# Shaping a nanobody interface against an arginine transporter

The target is an arginine transporter from Alphaproteobacteria, and the sequence used here may represent a single domain. The binding site is largely helical, with adjoining loops, and mixes hydrophobic and charged side chains.

Target sequence: MKTFAFAAALAVFSVPVIEAHAGPIESACLRSDRPGASRGLCGCIQNAADLTLTRGDQKQAARFFRDPHEAQEVRQSDRRRDAAFWERYRRFGATAEAFCS

Starting nanobody (VHH) sequence: EVQLVESGGGLVQAGGSLRLFCAASGFTLSLYDTAWLRQAPGKRREWVAYITYDGSTYTADSVRDRFTISRDNAKNTVSLQMNSLKPEDTAIYFCAAGRMLFPDPGEVYLLGAHWGQGTQVTVSS

Here is the predicted structure of the unmutated complex.
């Protein structure tokens, strides 16, 4: 009689960590190399953006973390749409400063 | 205890120079973005210059060729060299250090900022 030993392979189940999709501001903040960029701070900044900026605004503002010159171009623009965006962006900054200190 | 303390303010004649200092204790300035702001009587507070954690410097257009911000990591201080002073430079000057500066050279927002008490600069004509 031949004895069959089945080695029970321990299946390591990789439980996927399903994280909520980070908003564009939080993602840009976390990808920065700033020493102050943490999940807590970047999440708080994203919440301020959700209160003050449209989704399209948030995509544009996220580019400013990568290229500050783009913010200057929008700030100097004569277009009414850019002036309106700038007013919302200023409110975003003030909101983040008040709540994320 | 975390503190920022400004010094070096005073009375100076137009065309003169002053150097302001901002000394930090309880935290390391080279890990923070640091700004100088000023508030003249009856006016809104405005930024003057800032230095980022990585050493990049920026100055407001109104003072661009006259004021220079710098940081001394060994002394844990940030300074503002002010040359060719004008009466319109009269203000209380504040130092502020924050964990994150918003990326906008026209407006400065410092998150989690520590603020100094301010130092008076008066420029007589």
């Amino acid at each position: 009689m031949k004895t069959f030993a089945f080695a029970a392979a321990l299946a390591v189940f990789s439980v996927p960590v399903i994280e909520a999709h980070a908003g564009p501001i939080e993602s840009a903040c976390l990808r920065s190399d700033r020493p102050g960029a943490s999940r807590g701070l970047c999440g708080c900044i994203q919440n301020a953006a959700d209160l003050t900026l449209t989704r399209g605004d948030q995509k544009q503002a996220a580019r400013f973390f990568r290229d500050p010159h783009e913010a200057q171009e929008v700030r100097q623009s004569d277009r009414r749409r850019d002036a309106a965006f700038w007013e919302r962006y200023r409110r975003f900054g003030a909101t983040a400063e008040a709540f994320c200190s | 205890e975390v503190q920022l303390v400004e010094s070096g303010g005073g009375l100076v004649q137009a065309g003169g120079s002053l150097r302001l200092f901002c000394a930090a204790s309880g935290f390391t300035l080279s890990l923070y973005d640091t700004a100088w702001l000023r508030q003249a009587p009856g006016k809104r507070r405005e930024w003057v210059a800032y230095i980022t954690y990585d050493g990049s410097t920026y100055t407001a257009d109104s003072v661009r060729d006259r004021f220079t911000i710098s940081r001394d990591n060994a002394k844990n201080t940030v300074s503002l060299q002010m040359n060719s002073l004008k009466p319109e430079d009269t203000a209380i000057y504040f130092c502020a250090a924050g964990r994150m500066l918003f990326p906008d050279p026209g407006e400065v927002y410092l998150l989690g900022a520590h603020w100094g008490q301010g130092t008076q600069v008066t420029v007589s004509s």

Residues are numbered sequentially along each chain, without an antibody numbering scheme. None of these nanobodies has been made or assayed, so all structures and binding effects are predictions. Each mutant is built from, and compared with, the parent sequence, meaning the best design so far.

## Y53L

The change Y53L, in the nanobody's CDR2 loop, ranks lower than the parent sequence. Leucine keeps the position hydrophobic but gives up the aromatic ring and hydroxyl. Neither design can be placed reliably on the target, so contacts cannot explain the loss. Tyr53 stays.

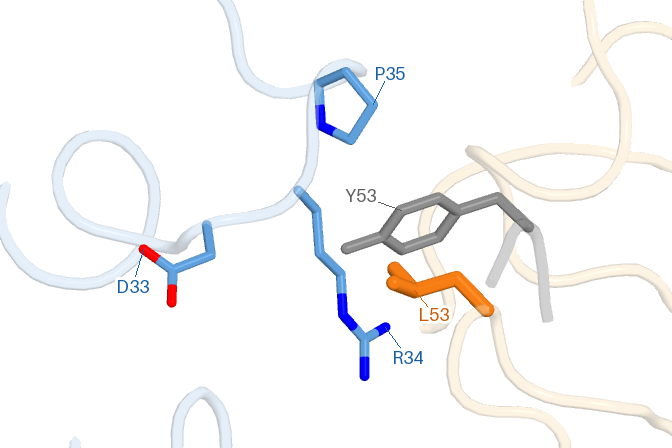
Y53L is shown with the old side chain in gray, the new one in orange, and target Asp33, Arg34 and Pro35 in blue. Dashes in these pictures mark polar contacts in a single prediction; the text counts only contacts that most of the models share.

## F102Y

With F102Y, in CDR3, predicted binding is essentially unchanged. The change adds a hydroxyl to an existing ring, and the binding mode is uncertain with or without it. The parent sequence keeps Phe102.

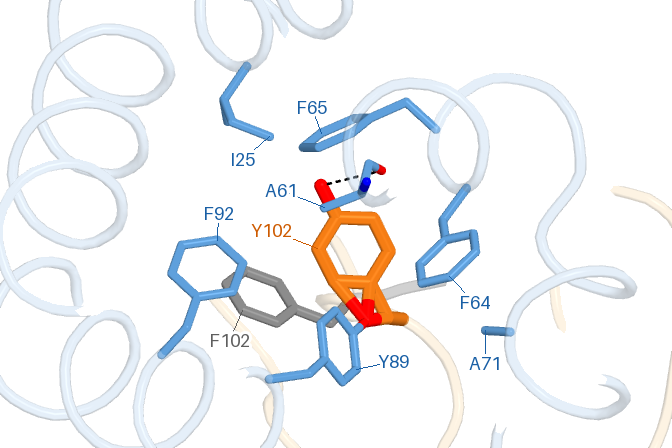
F102Y is shown among target residues including Phe64, Phe65, Tyr89 and Phe92.

## L101E

The modelled interaction gets weaker with L101E, which trades a hydrophobic CDR3 side chain for a carboxylate. Removing a charge from water can be costly, but neither design has a dependable pose against which to check that explanation. Leu101 is retained.

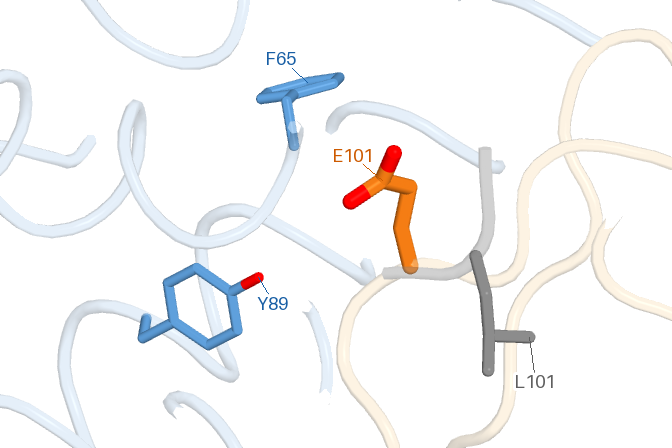
L101E is shown near target Phe65 and Tyr89, with the old binder superimposed on the new pose.

## M100Y and P103Y

The mutant combining M100Y and P103Y, both in CDR3, ranks higher. Where the parent sequence has no well-defined placement, this nanobody adopts one. Its Tyr100 lies against target Cys29, Arg34, Leu41 and Phe65, while its Tyr103 rests on target Pro68.

Tyrosine offers a broad, rigid face that plausibly suits both the hydrophobic residues and the long arginine side chain. This comparison alone cannot divide the credit between the changes, and both enter the parent sequence.

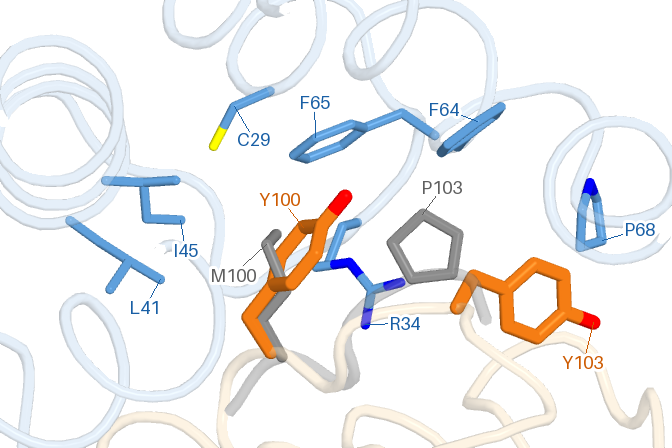
M100Y and P103Y are shown with target residues including Cys29, Arg34, Leu41, Phe65 and Pro68.

## Y58L and G112H

Predicted binding is weaker when Y58L in CDR2 accompanies G112H in CDR3. In the parent sequence, Tyr58 only grazes target Pro68, whereas Gly112 forms a main-chain hydrogen bond with the backbone of target Cys100. The mutant has no reliable pose.

Glycine lets backbones approach closely, so histidine may obstruct this pairing, although Y58L could also contribute. Neither change is kept.

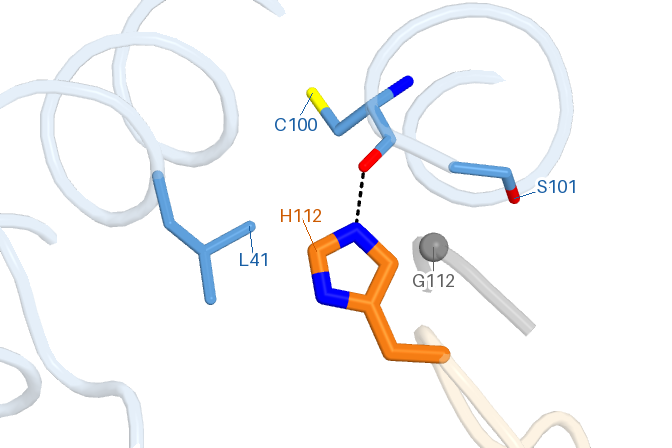
G112H is shown beside target Leu41, Cys100 and Ser101.

## F102I

The modelled interface improves greatly with F102I. Nanobody Phe102 contacts target Phe92, Gly93 and Ala96, while the replacement isoleucine sits against Phe65 and Phe92. Neighbouring CDR3 residues gain contacts too: Tyr100 reaches target Ile45, Tyr103 meets target Ala71, and Asp104 forms a salt bridge with target Arg75.

A compact, branched side chain may let the loop settle more snugly than a ring does, which is consistent with the lack of benefit from F102Y. Ile102 is carried forward.

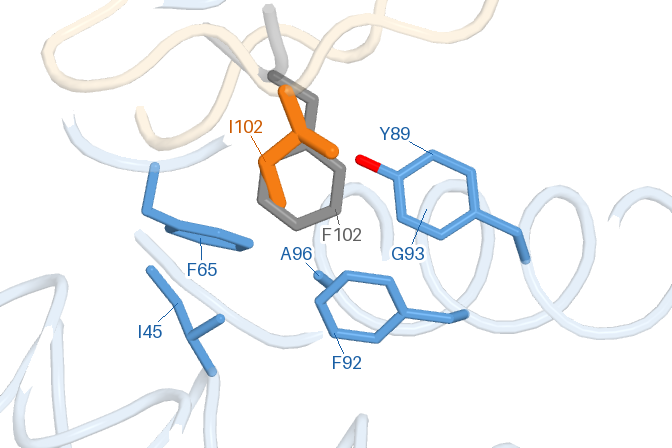
F102I is shown with target residues including Phe65, Phe92, Gly93 and Ala96.

## Y109L

The CDR3 mutant Y109L ranks far lower. Tyr109 of the parent sequence lies along a target helix at Gly93, Ala94 and Glu97, and with leucine the pose becomes uncertain. Glycine and alanine leave a shallow surface that a flat ring probably covers better than a branched chain. Tyr109 remains.

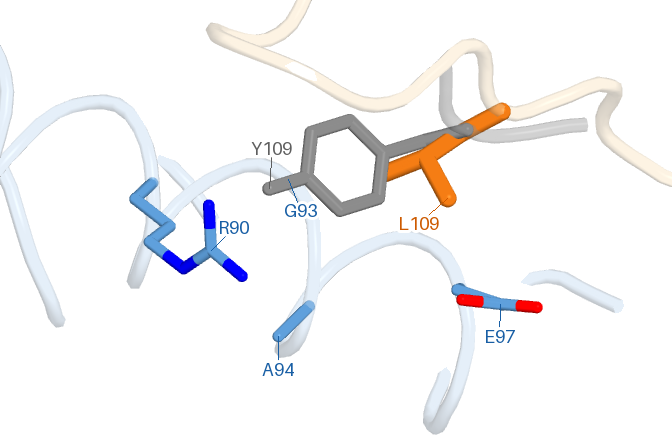
Y109L is shown alongside target Arg90, Gly93, Ala94 and Glu97.

## Y100P and Y103P

Introducing Y100P and Y103P together weakens the modelled interaction, and the pose shifts. Nanobody Tyr100 contacts target Cys29, Arg34, Leu41, Ile45 and Phe65; Pro100 instead touches target Pro35 and makes a backbone hydrogen bond to Arg34. Nanobody position 103 moves from target Pro68 and Ala71 to Arg34, Phe64 and Phe65, keeping its backbone hydrogen bond to Tyr89.

Among other rearrangements, nanobody Glu107 gains a salt bridge with target Arg90, while nanobody Leu111 loses target Ile45. The lost hydrophobic packing may outweigh the gains, but this mutant alone cannot separate the two prolines. The parent sequence is unchanged.

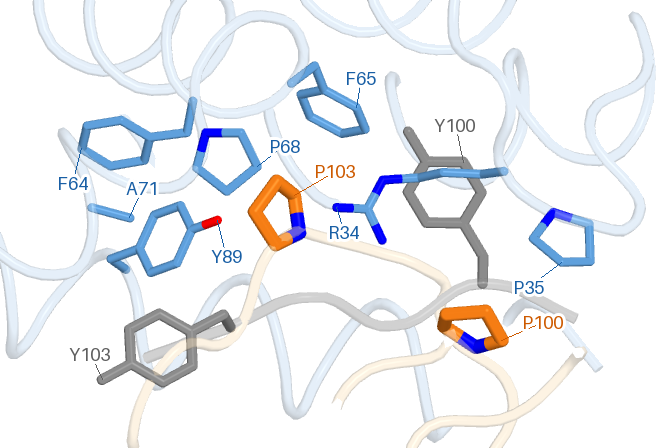
Y100P and Y103P are shown with target residues including Arg34, Pro35, Phe65, Pro68 and Tyr89.

## Y100D

Predicted binding is much weaker with Y100D. The ring that spans target Cys29, Arg34, Leu41, Ile45 and Phe65 is gone, and the nanobody can no longer be placed with confidence. Aspartate might in principle pair with that arginine, but a short, charged side chain seems poorly suited to the otherwise nonpolar surroundings. Tyr100 stays.

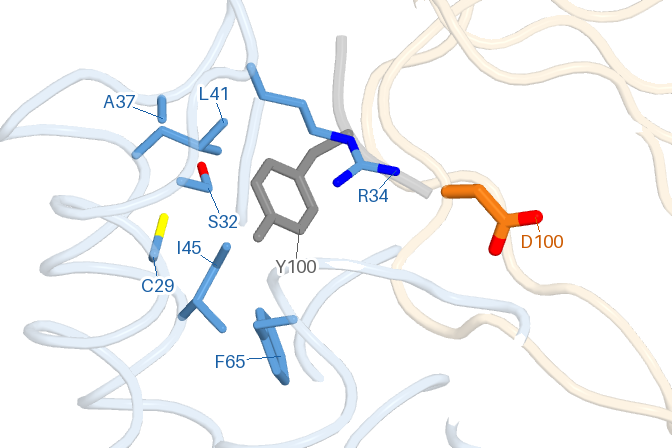
Y100D is overlaid on the earlier design's pose, among target residues including Cys29, Arg34, Leu41, Ile45 and Phe65.

## Y103P

On its own, Y103P makes the modelled interaction much stronger. Proline preserves the contacts with target Pro68 and Ala71 and the backbone hydrogen bond to Tyr89, and adds packing against Phe64. Target Gln72 gains a contact with nanobody Trp47 and a backbone hydrogen bond with nanobody Asp104. The salt bridge to target Arg75 disappears, and nanobody Pro105 exchanges that arginine for target Arg79.

Proline's small, constrained ring may hold CDR3 in a closer-fitting shape, and it joins the parent sequence. Because this mutant differs from the double proline mutant only at position 100, that earlier loss can now be traced to Y100P.

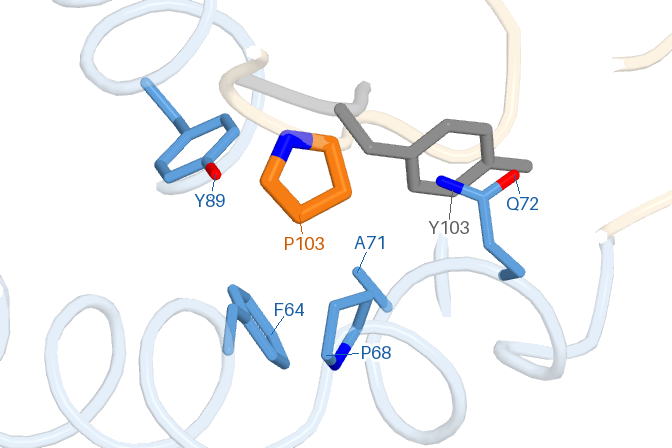
Y103P is shown with target Phe64, Pro68, Ala71, Gln72 and Tyr89.

## Y100I

The Y100I mutant ranks lower. Isoleucine retains target Arg34, Leu41 and Ile45 and picks up Ala37, but no longer reaches Cys29 or Phe65. Nanobody Arg99 also loses its hydrogen bond to the backbone of target Ser101. Taken with the proline and aspartate results, this suggests that the site rewards the reach of a ring as well as hydrophobicity. Tyr100 is retained.

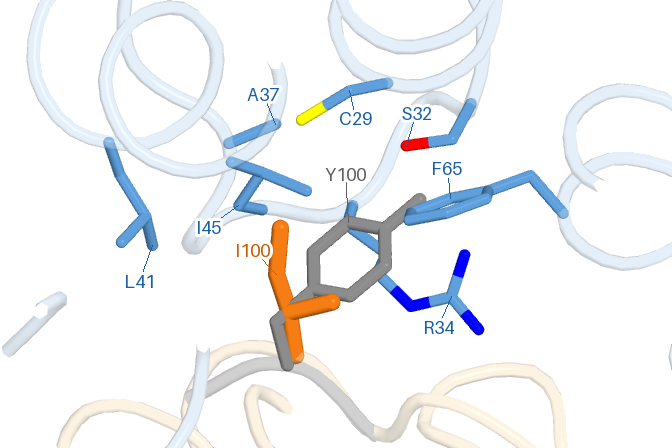
Y100I is shown among target residues including Cys29, Ala37, Leu41, Ile45 and Phe65.

## L111D

The modelled interface deteriorates sharply with L111D in CDR3. Nanobody Leu111 nestles against target Ile45, Ala96, Glu97 and Cys100, whereas the mutant lacks a dependable pose. Aspartate would bring a negative charge into a mostly nonpolar patch beside a glutamate, probably adding repulsion to the cost of shedding water. The change is discarded.

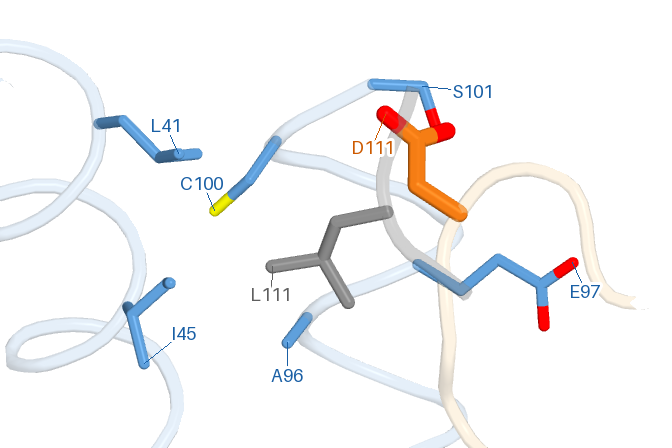
L111D is shown with target residues including Ile45, Ala96, Glu97 and Cys100.

## P105D

P105D, also in CDR3, ranks far lower. Nanobody Pro105 fits against target Ala71, Arg79 and Trp86, but aspartate contacts only Arg75. Nanobody Pro103 also loses target Phe64 and Ala71, and the hydrogen bond from nanobody Arg99 to target Ser101 breaks. These wider losses suggest that Pro105 supports the loop's shape as well as supplying a nonpolar surface, and it stays.

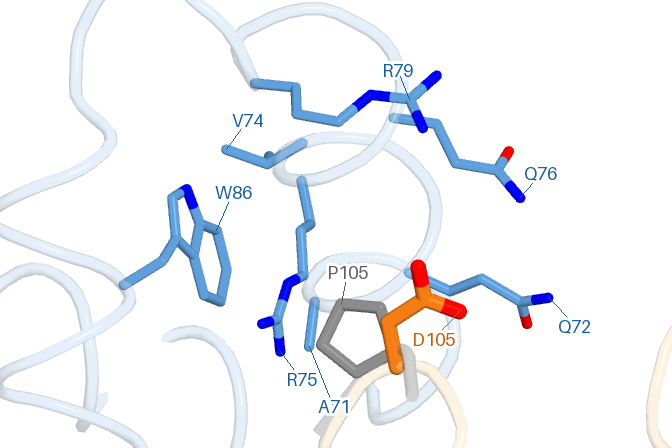
P105D is shown near target residues including Ala71, Arg75, Arg79 and Trp86.

## Y53R

With Y53R, predicted binding is much weaker. In the parent sequence, Tyr53 of CDR2 covers the target loop at Asp33, Arg34 and Pro35. Arginine still touches target Pro35 but puts its positive charge close to Arg34, a likely source of repulsion.

Nanobody Asp104 and Pro105 find new contacts, but Trp47, Arg99 and Ile102 lose theirs with target Gln72, Ser101 and Phe65, respectively. The change is not kept.

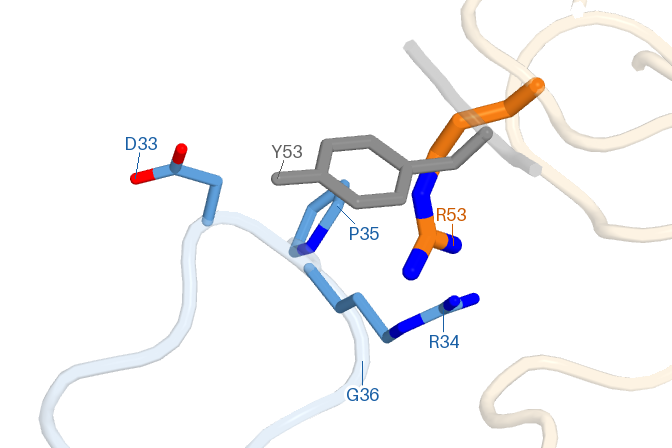
Y53R is shown beside target Asp33, Arg34, Pro35 and Gly36.

## Y53E

The modelled interaction gets much weaker with Y53E. Glutamate lies against target Arg34 and Pro35 but loses Asp33 and gains no salt bridge. Nanobody Trp47 and Asp104 lose contacts with target Gln72, as does nanobody Pro103 with target Ala71. Since both charges fare poorly, and leucine ranks lower in the starting background, this target loop appears to prefer tyrosine's flat face. Tyr53 remains.

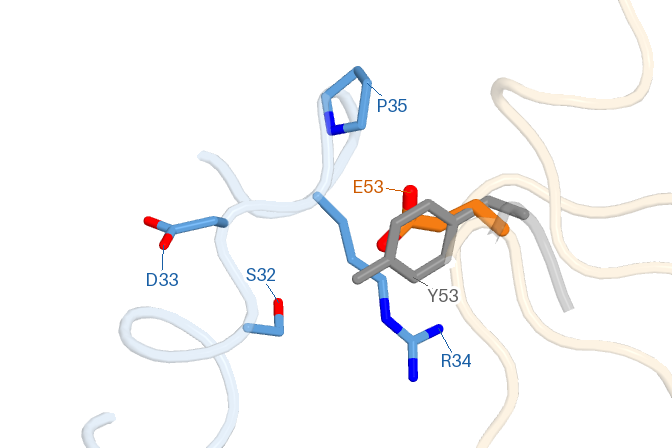
Y53E is shown beside target Ser32, Asp33, Arg34 and Pro35.

## L111V

The modelled interface improves with L111V. Valine keeps target Ile45, Ala96 and Cys100 and exchanges Glu97 for Leu41, which nanobody Tyr100 no longer touches. In the nanobody framework, Arg45 gains a salt bridge with target Glu97 and Trp47 a hydrogen bond to target Gln72. Nanobody Arg99 also meets target Gly36.

Unlike aspartate, valine shortens the side chain while keeping it nonpolar, perhaps making room for the framework to engage. Val111 is carried forward.

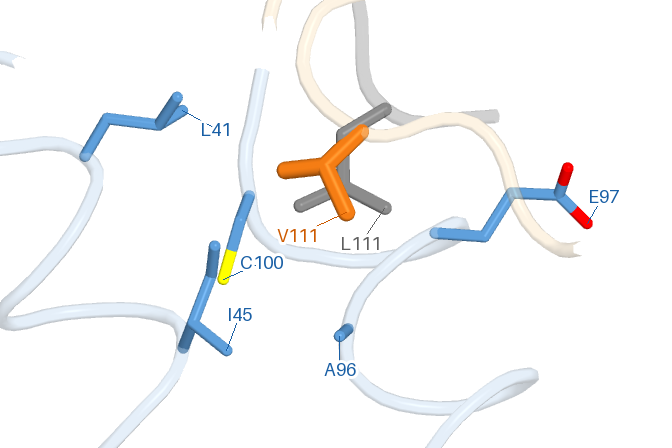
L111V is shown with target Leu41, Ile45, Ala96, Glu97 and Cys100.

## M100Y, F102I and L111V together

The best design overall carries M100Y, F102I and L111V, with position 103 back at its original proline. It ranks far higher than the starting nanobody, and its interface is predicted with confidence.

Final sequence: EVQLVESGGGLVQAGGSLRLFCAASGFTLSLYDTAWLRQAPGKRREWVAYITYDGSTYTADSVRDRFTISRDNAKNTVSLQMNSLKPEDTAIYFCAAGRYLIPDPGEVYLVGAHWGQGTQVTVSS

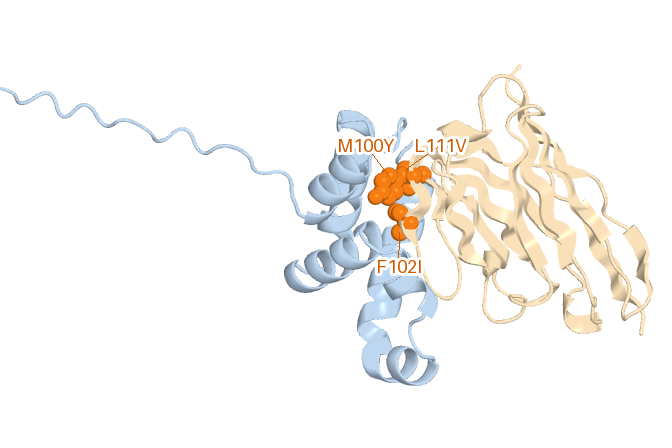
The final complex is shown with the target in pale blue, the nanobody in pale orange, and side chains differing from the start as orange spheres.

The predictions favor a nanobody whose CDR3 carries most of the interface, with side chains matched to the target in shape as well as polarity. Tyrosine is preferred at position 100, against the hydrophobic patch beside target Arg34, and at 109, along the helix at target Gly93. Compact, branched hydrophobic residues suit positions 102 and 111, and proline suits 103 and 105. Glycine at 112 pairs with the target backbone, although its contribution has not been isolated. Outside CDR3, Tyr53 covers the target loop around Pro35, while framework Arg45 and Trp47 add polar contacts.

The predictions disfavor the charged replacements tried at nanobody positions 53, 100, 101, 105 and 111, even where an opposite charge lies nearby. They also argue against removing the aromatic rings at 53, 100 and 109, or placing such rings at 102 and 103.